Shaping a nanobody against a Pseudomonas DUF1311 protein

This site on a DUF1311 domain-containing protein from Pseudomonas poses a mixed chemical problem. Aromatic and aliphatic side chains on two helices and their connecting loop lie beside hydroxyls and charges, so a nanobody must cover a greasy surface while leaving polar groups with partners or water.

Target sequence: MPINESTNPYVANSDAIKHCQALFLEADRLSDQAYSVLDEPFSSQTMLKFSLAKKCADEKYRQAWQAWLLARENAQ

Starting nanobody: QVQLVESGGGLVQPGGSLRLSCVASGFTLSDPSYIFYGWFRQAPGKEREGLSLIVADSGGATSYSDSVKGRFTISRDNAKNTVYLQMNSLKPEDTAVYYCVANLNTPPSSNNYWGQGTQVTVSS

A model of the two together, with the target as the first chain:
Amino acid sequence: MPINESTNPYVANSDAIKHCQALFLEADRLSDQAYSVLDEPFSSQTMLKFSLAKKCADEKYRQAWQAWLLARENAQ
Amino acid sequence: QVQLVESGGGLVQPGGSLRLSCVASGFTLSDPSYIFYGWFRQAPGKEREGLSLIVADSGGATSYSDSVKGRFTISRDNAKNTVYLQMNSLKPEDTAVYYCVANLNTPPSSNNYWGQGTQVTVSS
């Protein structure tokens, strides 16, 4: 069965999937950064550092999930 | 209304143990709006000192100050909506008012809700 480049299922979904994967990888990186703050002895400064870093990671996860839901809707 | 109420403080001999409880109301410990729960203490004439935190998410990672690491353990029970501090090998320098804190994930900055505190006195 011939598959041309514009109808290749992997290419058509690949860019949207790659975008979602990139967002999840960045979110994971930010999460690792946030949790690395907890390797320091706890203090008021590490509390603030962790709080802000965790916010950034959580927002990136929200962005990643939103992109995934949009990619799933458009593939249907 | 958000409220945190500590209990379990009291008088204990050096080397003894106490378990503090912090009961939350107005929200649940599993609420994703929260980043962490923690314990601080303040002795007379001293700055409030951070002791420990537990991350609010399901992973429940913990962190401790050097002054309590190995002696104190933070934990939580979401079904009872309660955060705990198990304090072992207590010393006279642990004498303080102990406060529970919940850290809220709201822009533009972190907001903390504090309990009223519970007194812990370590003396012979």
């Amino acid at each position: 069965m011939p598959i041309n480049e514009s109808t290749n299922p992997y290419v058509a979904n690949s860019d949207a999937i790659k975008h979602c994967q990139a967002l999840f990888l960045e979110a994971d990186r930010l999460s690792d950064q946030a949790y690395s703050v907890l390797d320091e002895p706890f203090s008021s400064q590490t509390m603030l550092k962790f709080s802000l870093a965790k916010k950034c990671a959580d927002e990136k996860y929200r962005q990643a999930w939103q992109a995934w839901l949009l990619a799933r809707e458009n593939a249907q | 209304q958000v409220q945190l109420v500590e209990s379990g403080g009291g008088l204990v001999q050096p080397g003894g143990s106490l378990r503090l409880s912090c009961v939350a109301s107005g929200f649940t410990l599993s609420d994703p709006s929260y980043i962490f729960y923690g314990w601080f203490r303040q002795a007379p004439g001293k700055e409030r000192e951070g002791l420990s935190l537990i991350v609010a998410d399901s992973g429940g990672a913990t962190s401790y100050s050097d002054s309590v690491k190995g002696r104190f353990t933070i934990s939580r029970d979401n079904a009872k909506n309660t955060v705990y501090l198990q304090m072992n090998s207590l010393k006279p320098e642990d004498t303080a008012v102990y406060y529970c804190v919940a850290n809220l994930n709201t822009p533009p900055s972190s907001n903390n809700y504090w309990g009223q505190g519970t007194q812990v006195t370590v003396s012979s």

All structures and binding changes here are a computer's predictions, not measurements. Numbering is sequential along each chain, without an antibody scheme. Each candidate is compared with the reference, the best design so far. Residues belong to the nanobody unless marked as the target's.

Problem: In CDR2, V55 rests against target Y35 and F50, while P107 in CDR3 grazes target K55. If the reference acquires V55→Y/P107→Q, which way does binding move?

Solution: Sharply downward, most likely, with no reliable pose. Tyrosine may crowd the target's rings, though either edit could be responsible.

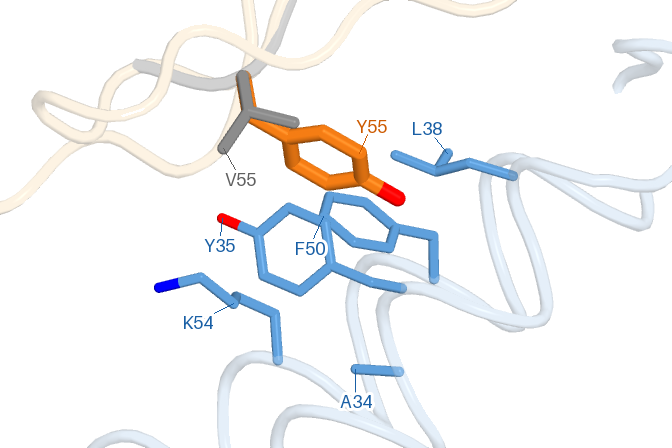
V55→Y overlaid on the reference pose near target Y35 and F50, with the old side chain gray, the new one orange and target residues blue. The close-ups each come from a single predicted structure, whose polar contacts are dashed; a bond that most other predictions lack is treated as absent in the text.

Problem: D57 in CDR2 hydrogen-bonds to target Y35 and forms a salt bridge with target K54; T106 in CDR3 brushes target K55. True or false: D57→L/T106→G binds about as well as the reference?

Solution: False; predicted binding is far weaker and the pose uncertain. Leucine cannot make aspartate's polar contacts, and glycine may loosen CDR3.

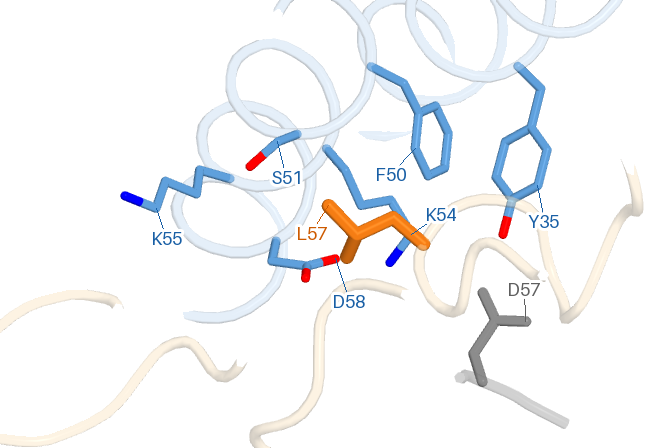
D57→L overlaid on the reference pose near target Y35 and K54.

Problem: V55 and its CDR2 neighbor A61 both touch target Y35. What is the verdict on V55→I/A61→V?

Solution: Unfavorable, with weaker predicted binding. No dependable pose emerges, but both side chains grow, suggesting limited room around that ring.

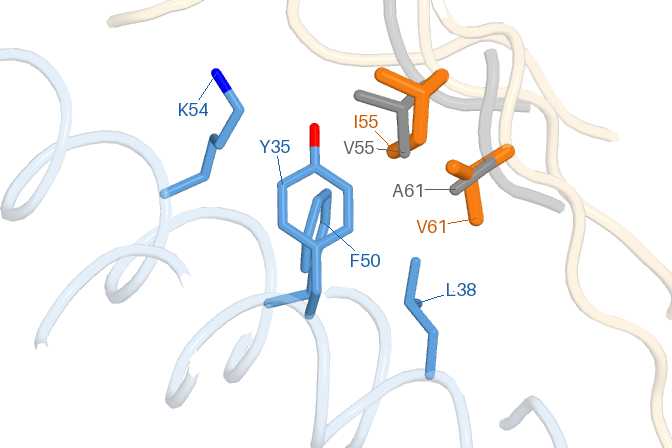
V55→I/A61→V beside target Y35, L38 and F50.

Problem: D57 links to target Y35 and K54. How does D57→L alone fare against the reference?

Solution: Far worse in the model, with no settled pose. This edit suffices for a large loss, probably because it removes a hydrogen-bond acceptor and a negative charge.

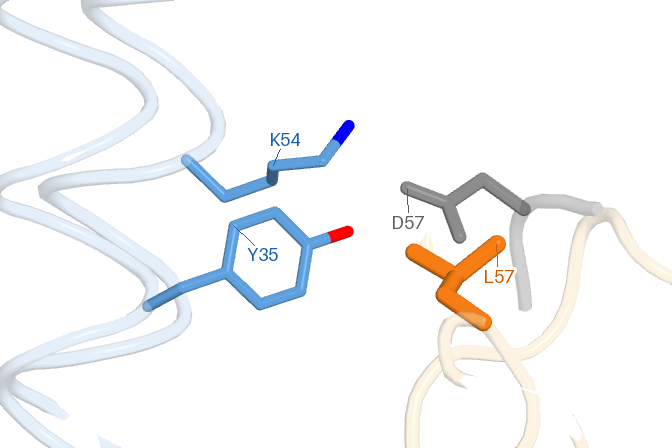
D57→L beside target Y35 and K54.

Problem: F36 in CDR1 lies against target M47 and F50, and D57 pairs with target K54. Is F36→W/D57→K worth keeping?

Solution: No, predicted binding declines steeply and placement is uncertain. Lysine may repel target K54, and tryptophan may be too bulky.

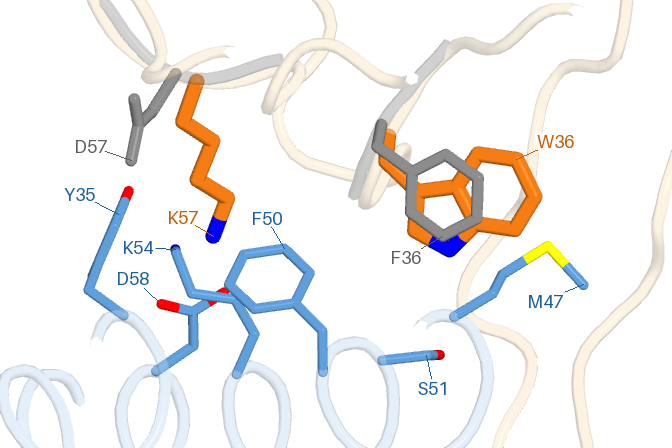
F36→W/D57→K overlaid on the reference pose near target M47, F50 and K54.

Problem: I35 in CDR1 contacts target F50, S51, K54 and K55; N103 in CDR3 hydrogen-bonds to target S51. Where would I35→Y/N103→L move binding?

Solution: Downward, the model predicts, without a trustworthy pose. Leucine's inability to make that hydrogen bond is one possible cause, tyrosine's size another.

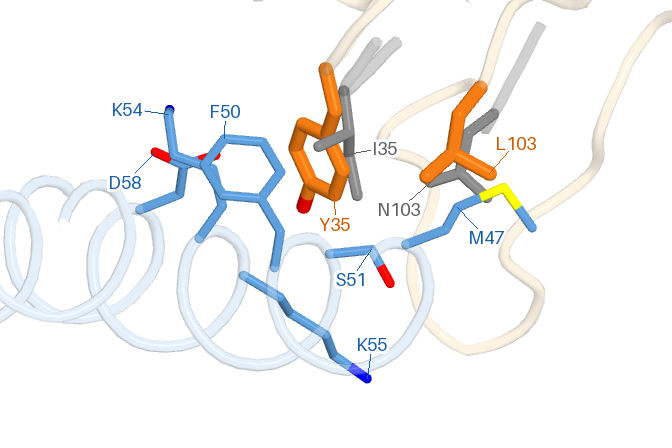
I35→Y/N103→L near target F50, S51 and K54.

Problem: L53 in CDR2 nestles against target L38 and F42. True or false: L53→Y leaves binding about the same?

Solution: False; it is expected to bind worse. The pose is unresolved, but a rigid, hydroxyl-tipped ring may suit this greasy patch less well than leucine.

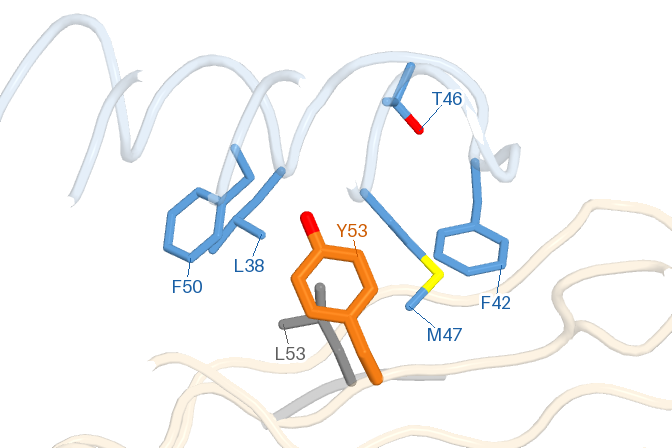
L53→Y beside target L38, F42 and F50.

Problem: V55 touches target Y35 and F50, and S110 in CDR3 hydrogen-bonds to target S51. What is the verdict on V55→T/S110→T?

Solution: Favorable: predicted binding improves, and this becomes the reference. T55, shaped like valine, keeps both contacts, while T110 has no steady partner. New hydrogen bonds join S63 to target E40's backbone, N105 to target D58, and P108's backbone to target K55. D57 loses its salt bridge, so its bond to target Y35 may matter more. The gain may reflect a resettled interface, and neither edit can claim it alone.

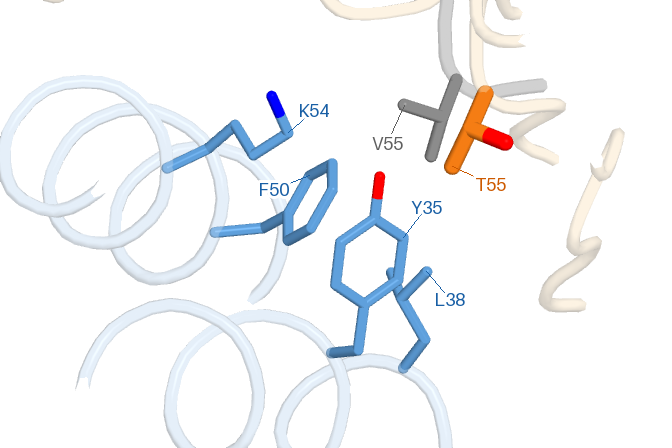
V55→T beside target Y35 and F50.

Problem: L53 meets target L38 and F42, and D57 still bonds to target Y35. How does L53→F/D57→I fare?

Solution: Far worse by prediction, with no credible pose. Both edits echo earlier losses, plausibly through crowding at 53 and a missing hydrogen bond at 57.

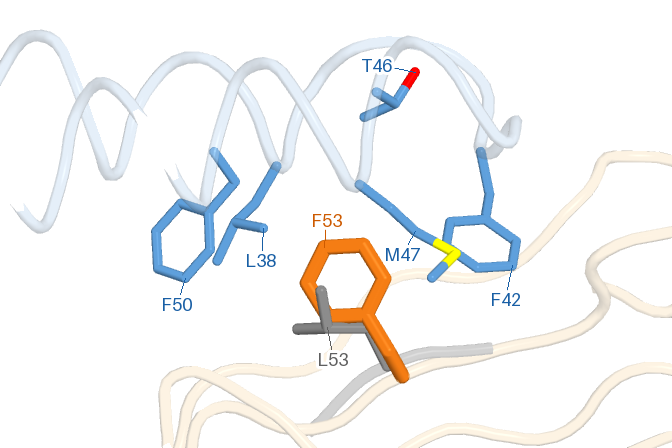
L53→F near target L38, F42 and M47.

Problem: In CDR3, N103 bonds to target S51, and L104's backbone to target K55. Is N103→Y/L104→I worth adopting?

Solution: No, computed binding falls greatly and the pose is doubtful. Tyrosine may not fit asparagine's space, or isoleucine's branching may shift the backbone.

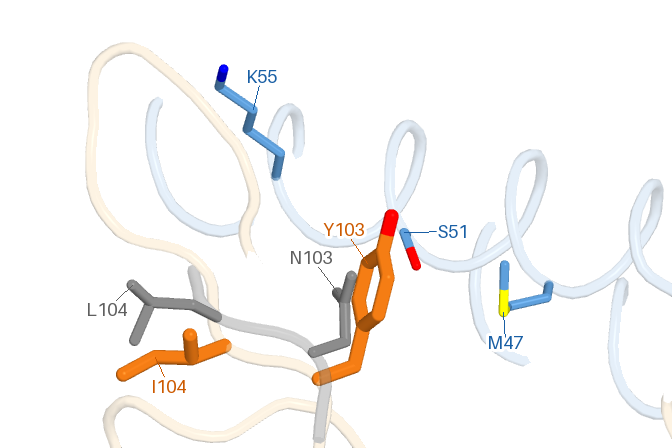
N103→Y/L104→I near target M47, S51 and K55.

Problem: N105 in CDR3 hydrogen-bonds to target D58. Which way would N105→S move binding?

Solution: Probably nowhere; the prediction stays flat and the reference stands. Serine only skims target K55, so the lost bond seems dispensable.

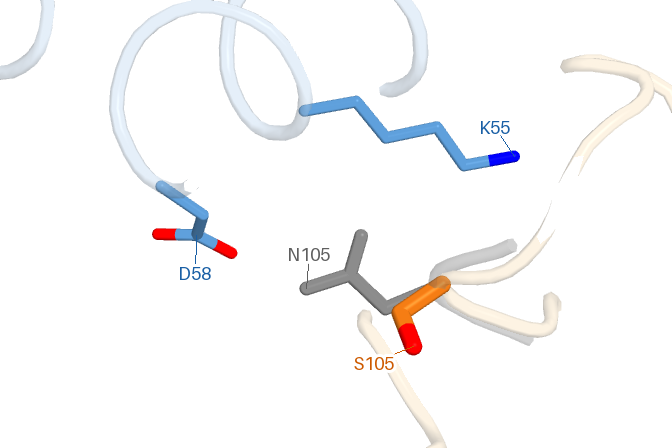
N105→S beside target K55 and D58.

Problem: T106's backbone bonds to target K55, while P107 has no stable contact. True or false: T106→V/P107→L binds about as well as the reference?

Solution: False; it is predicted to bind better and becomes the reference. V106 has no steady partner, and L107 lightly brushes target K55, E59 and R62. These contacts do not explain the gain.

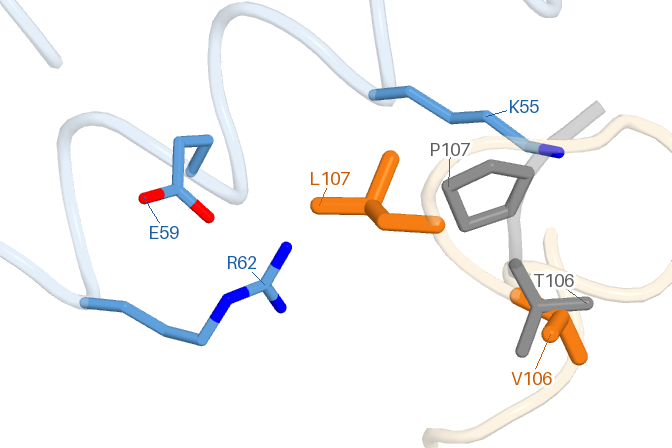
T106→V/P107→L near target K55, E59 and R62.

Problem: F36 covers target M47 and F50, and N103 bonds to target S51. What is the verdict on F36→N/N103→L?

Solution: Strongly unfavorable in the model, with no clear pose. Both edits probably mismatch their surroundings, setting an amide against grease and a hydrocarbon against a hydroxyl.

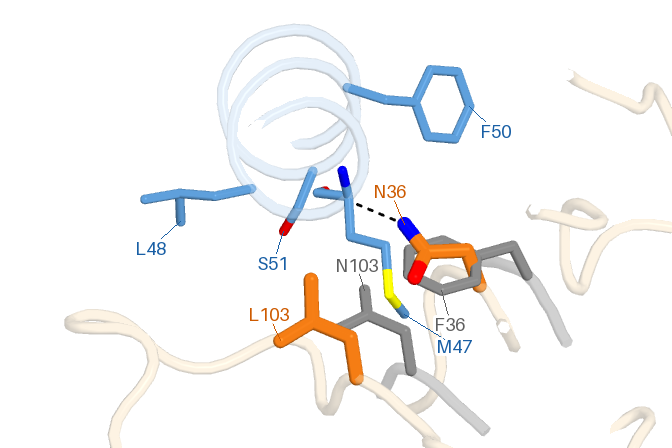
F36→N/N103→L near target M47, F50 and S51.

Problem: I35 now leans on target F50, K54 and K55. How does I35→P fare?

Solution: Better, by prediction, and it becomes the reference. Proline merely grazes target K54, but F36 gains contact with target S51. Proline's constrained backbone may help position that neighboring ring.

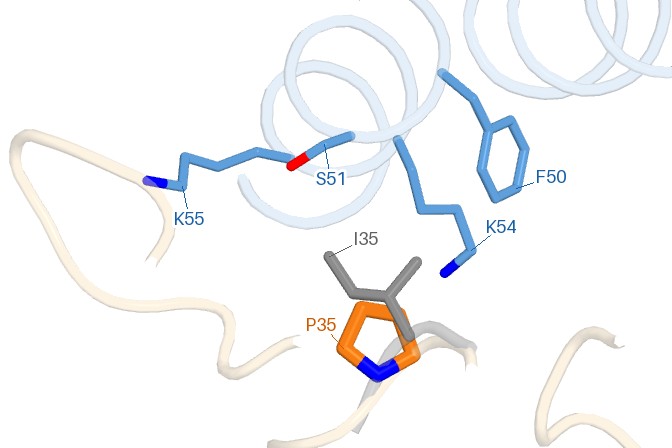
I35→P near target F50, S51, K54 and K55.

Problem: In this reference, T110 touches and hydrogen-bonds to target S51. Is T110→Q worth keeping?

Solution: Not especially; modelled binding hardly changes, so threonine stays. Glutamine preserves the hydrogen bond, which may be enough.

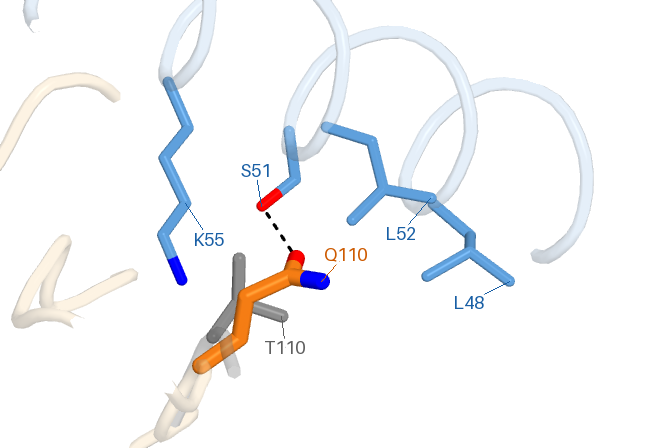
T110→Q beside target S51 and K55.

Problem: L53 contacts target L38, F42 and F50, and T110 bonds to target S51. Where would L53→T/T110→W take binding?

Solution: Far downward, most likely, with no reliable placement. Threonine may underfill the hydrophobic patch, while tryptophan may crowd target S51.

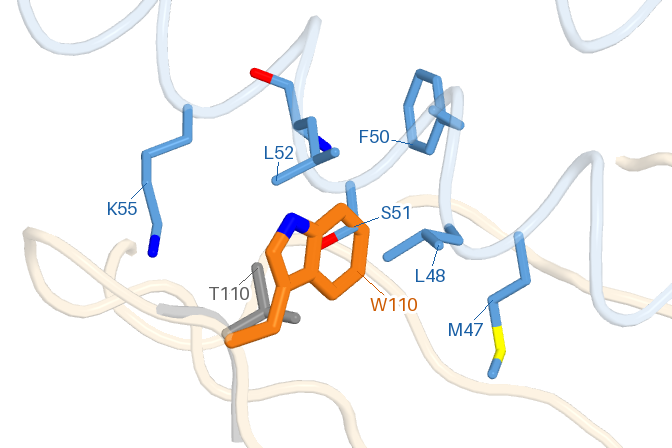
T110→W overlaid on the reference pose near target L48, S51 and L52.

Problem: F36 sits against target M47, F50 and S51; P108 in CDR3 skims target K55. True or false: F36→L/P108→S matches the reference?

Solution: False; predicted binding is far weaker. L36 keeps target M47 and F50 but loses target S51, while S108 still skims target K55. Framework F40 leaves target F42 and S44, L53 trades target L38 for target T46 and M47, and S65 meets target F42. Losing the ring may disturb the central packing, though a looser CDR3 could contribute.

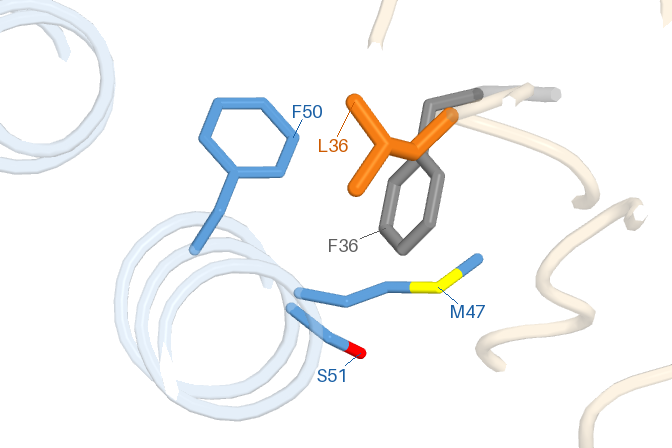
F36→L beside target M47, F50 and S51.

Problem: V106 lacks a steady contact, and L107 rests on target K55. What is the verdict on V106→T/L107→P?

Solution: Neutral; predicted binding is essentially unchanged and the reference stays. T106 has no stable partner, P107 grazes target K55, E59 and R62, and T110 gains contact with target K55. The earlier advantage of valine and leucine may depend on context, since P35 is now present.

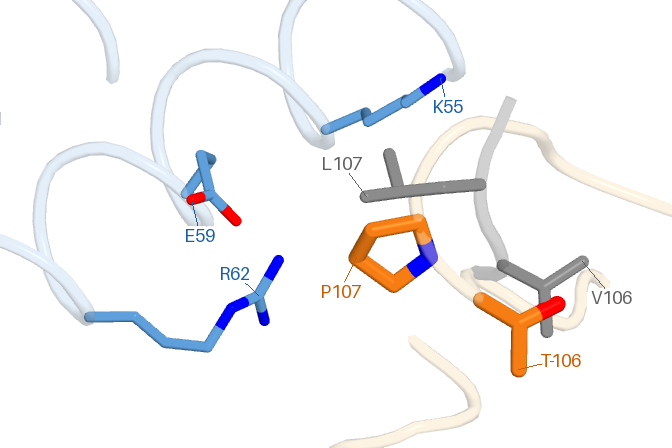
V106→T/L107→P near target K55, E59 and R62.

The best design overall carries I35→P/V55→T/T106→V/P107→L/S110→T. It is predicted to bind far better than the start, with moderate confidence in its interface.

Final sequence: QVQLVESGGGLVQPGGSLRLSCVASGFTLSDPSYPFYGWFRQAPGKEREGLSLITADSGGATSYSDSVKGRFTISRDNAKNTVYLQMNSLKPEDTAVYYCVANLNVLPSTNNYWGQGTQVTVSS

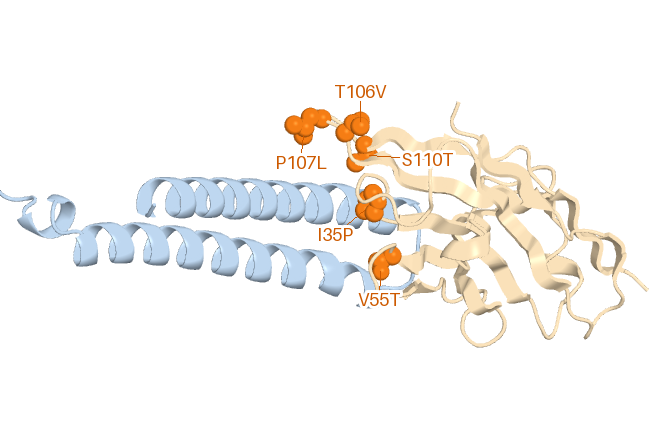
The final complex, with the target pale blue, the nanobody pale orange and side chains that differ from the start as orange spheres.

The predictions favor a closely fitted hydrophobic center, with F36, F40 and L53 covering target L38, F42, M47 and F50. Beside target Y35 they favor compact residues, T55 and A61, and the hydrogen-bonding aspartate at 57. Polar N103 and either threonine or glutamine at 110 suit target S51, while framework S63 and Y64 bond to the target's backbone. Proline is favored at 35, and positions 105 to 107 tolerate some variety.

The clearest things to avoid are leucine at 57 and tyrosine at 53, each unfavorable alone. Paired edits also argue, less directly, against enlarging 55, replacing F36 or N103, and the other replacements tried at 53 and 57.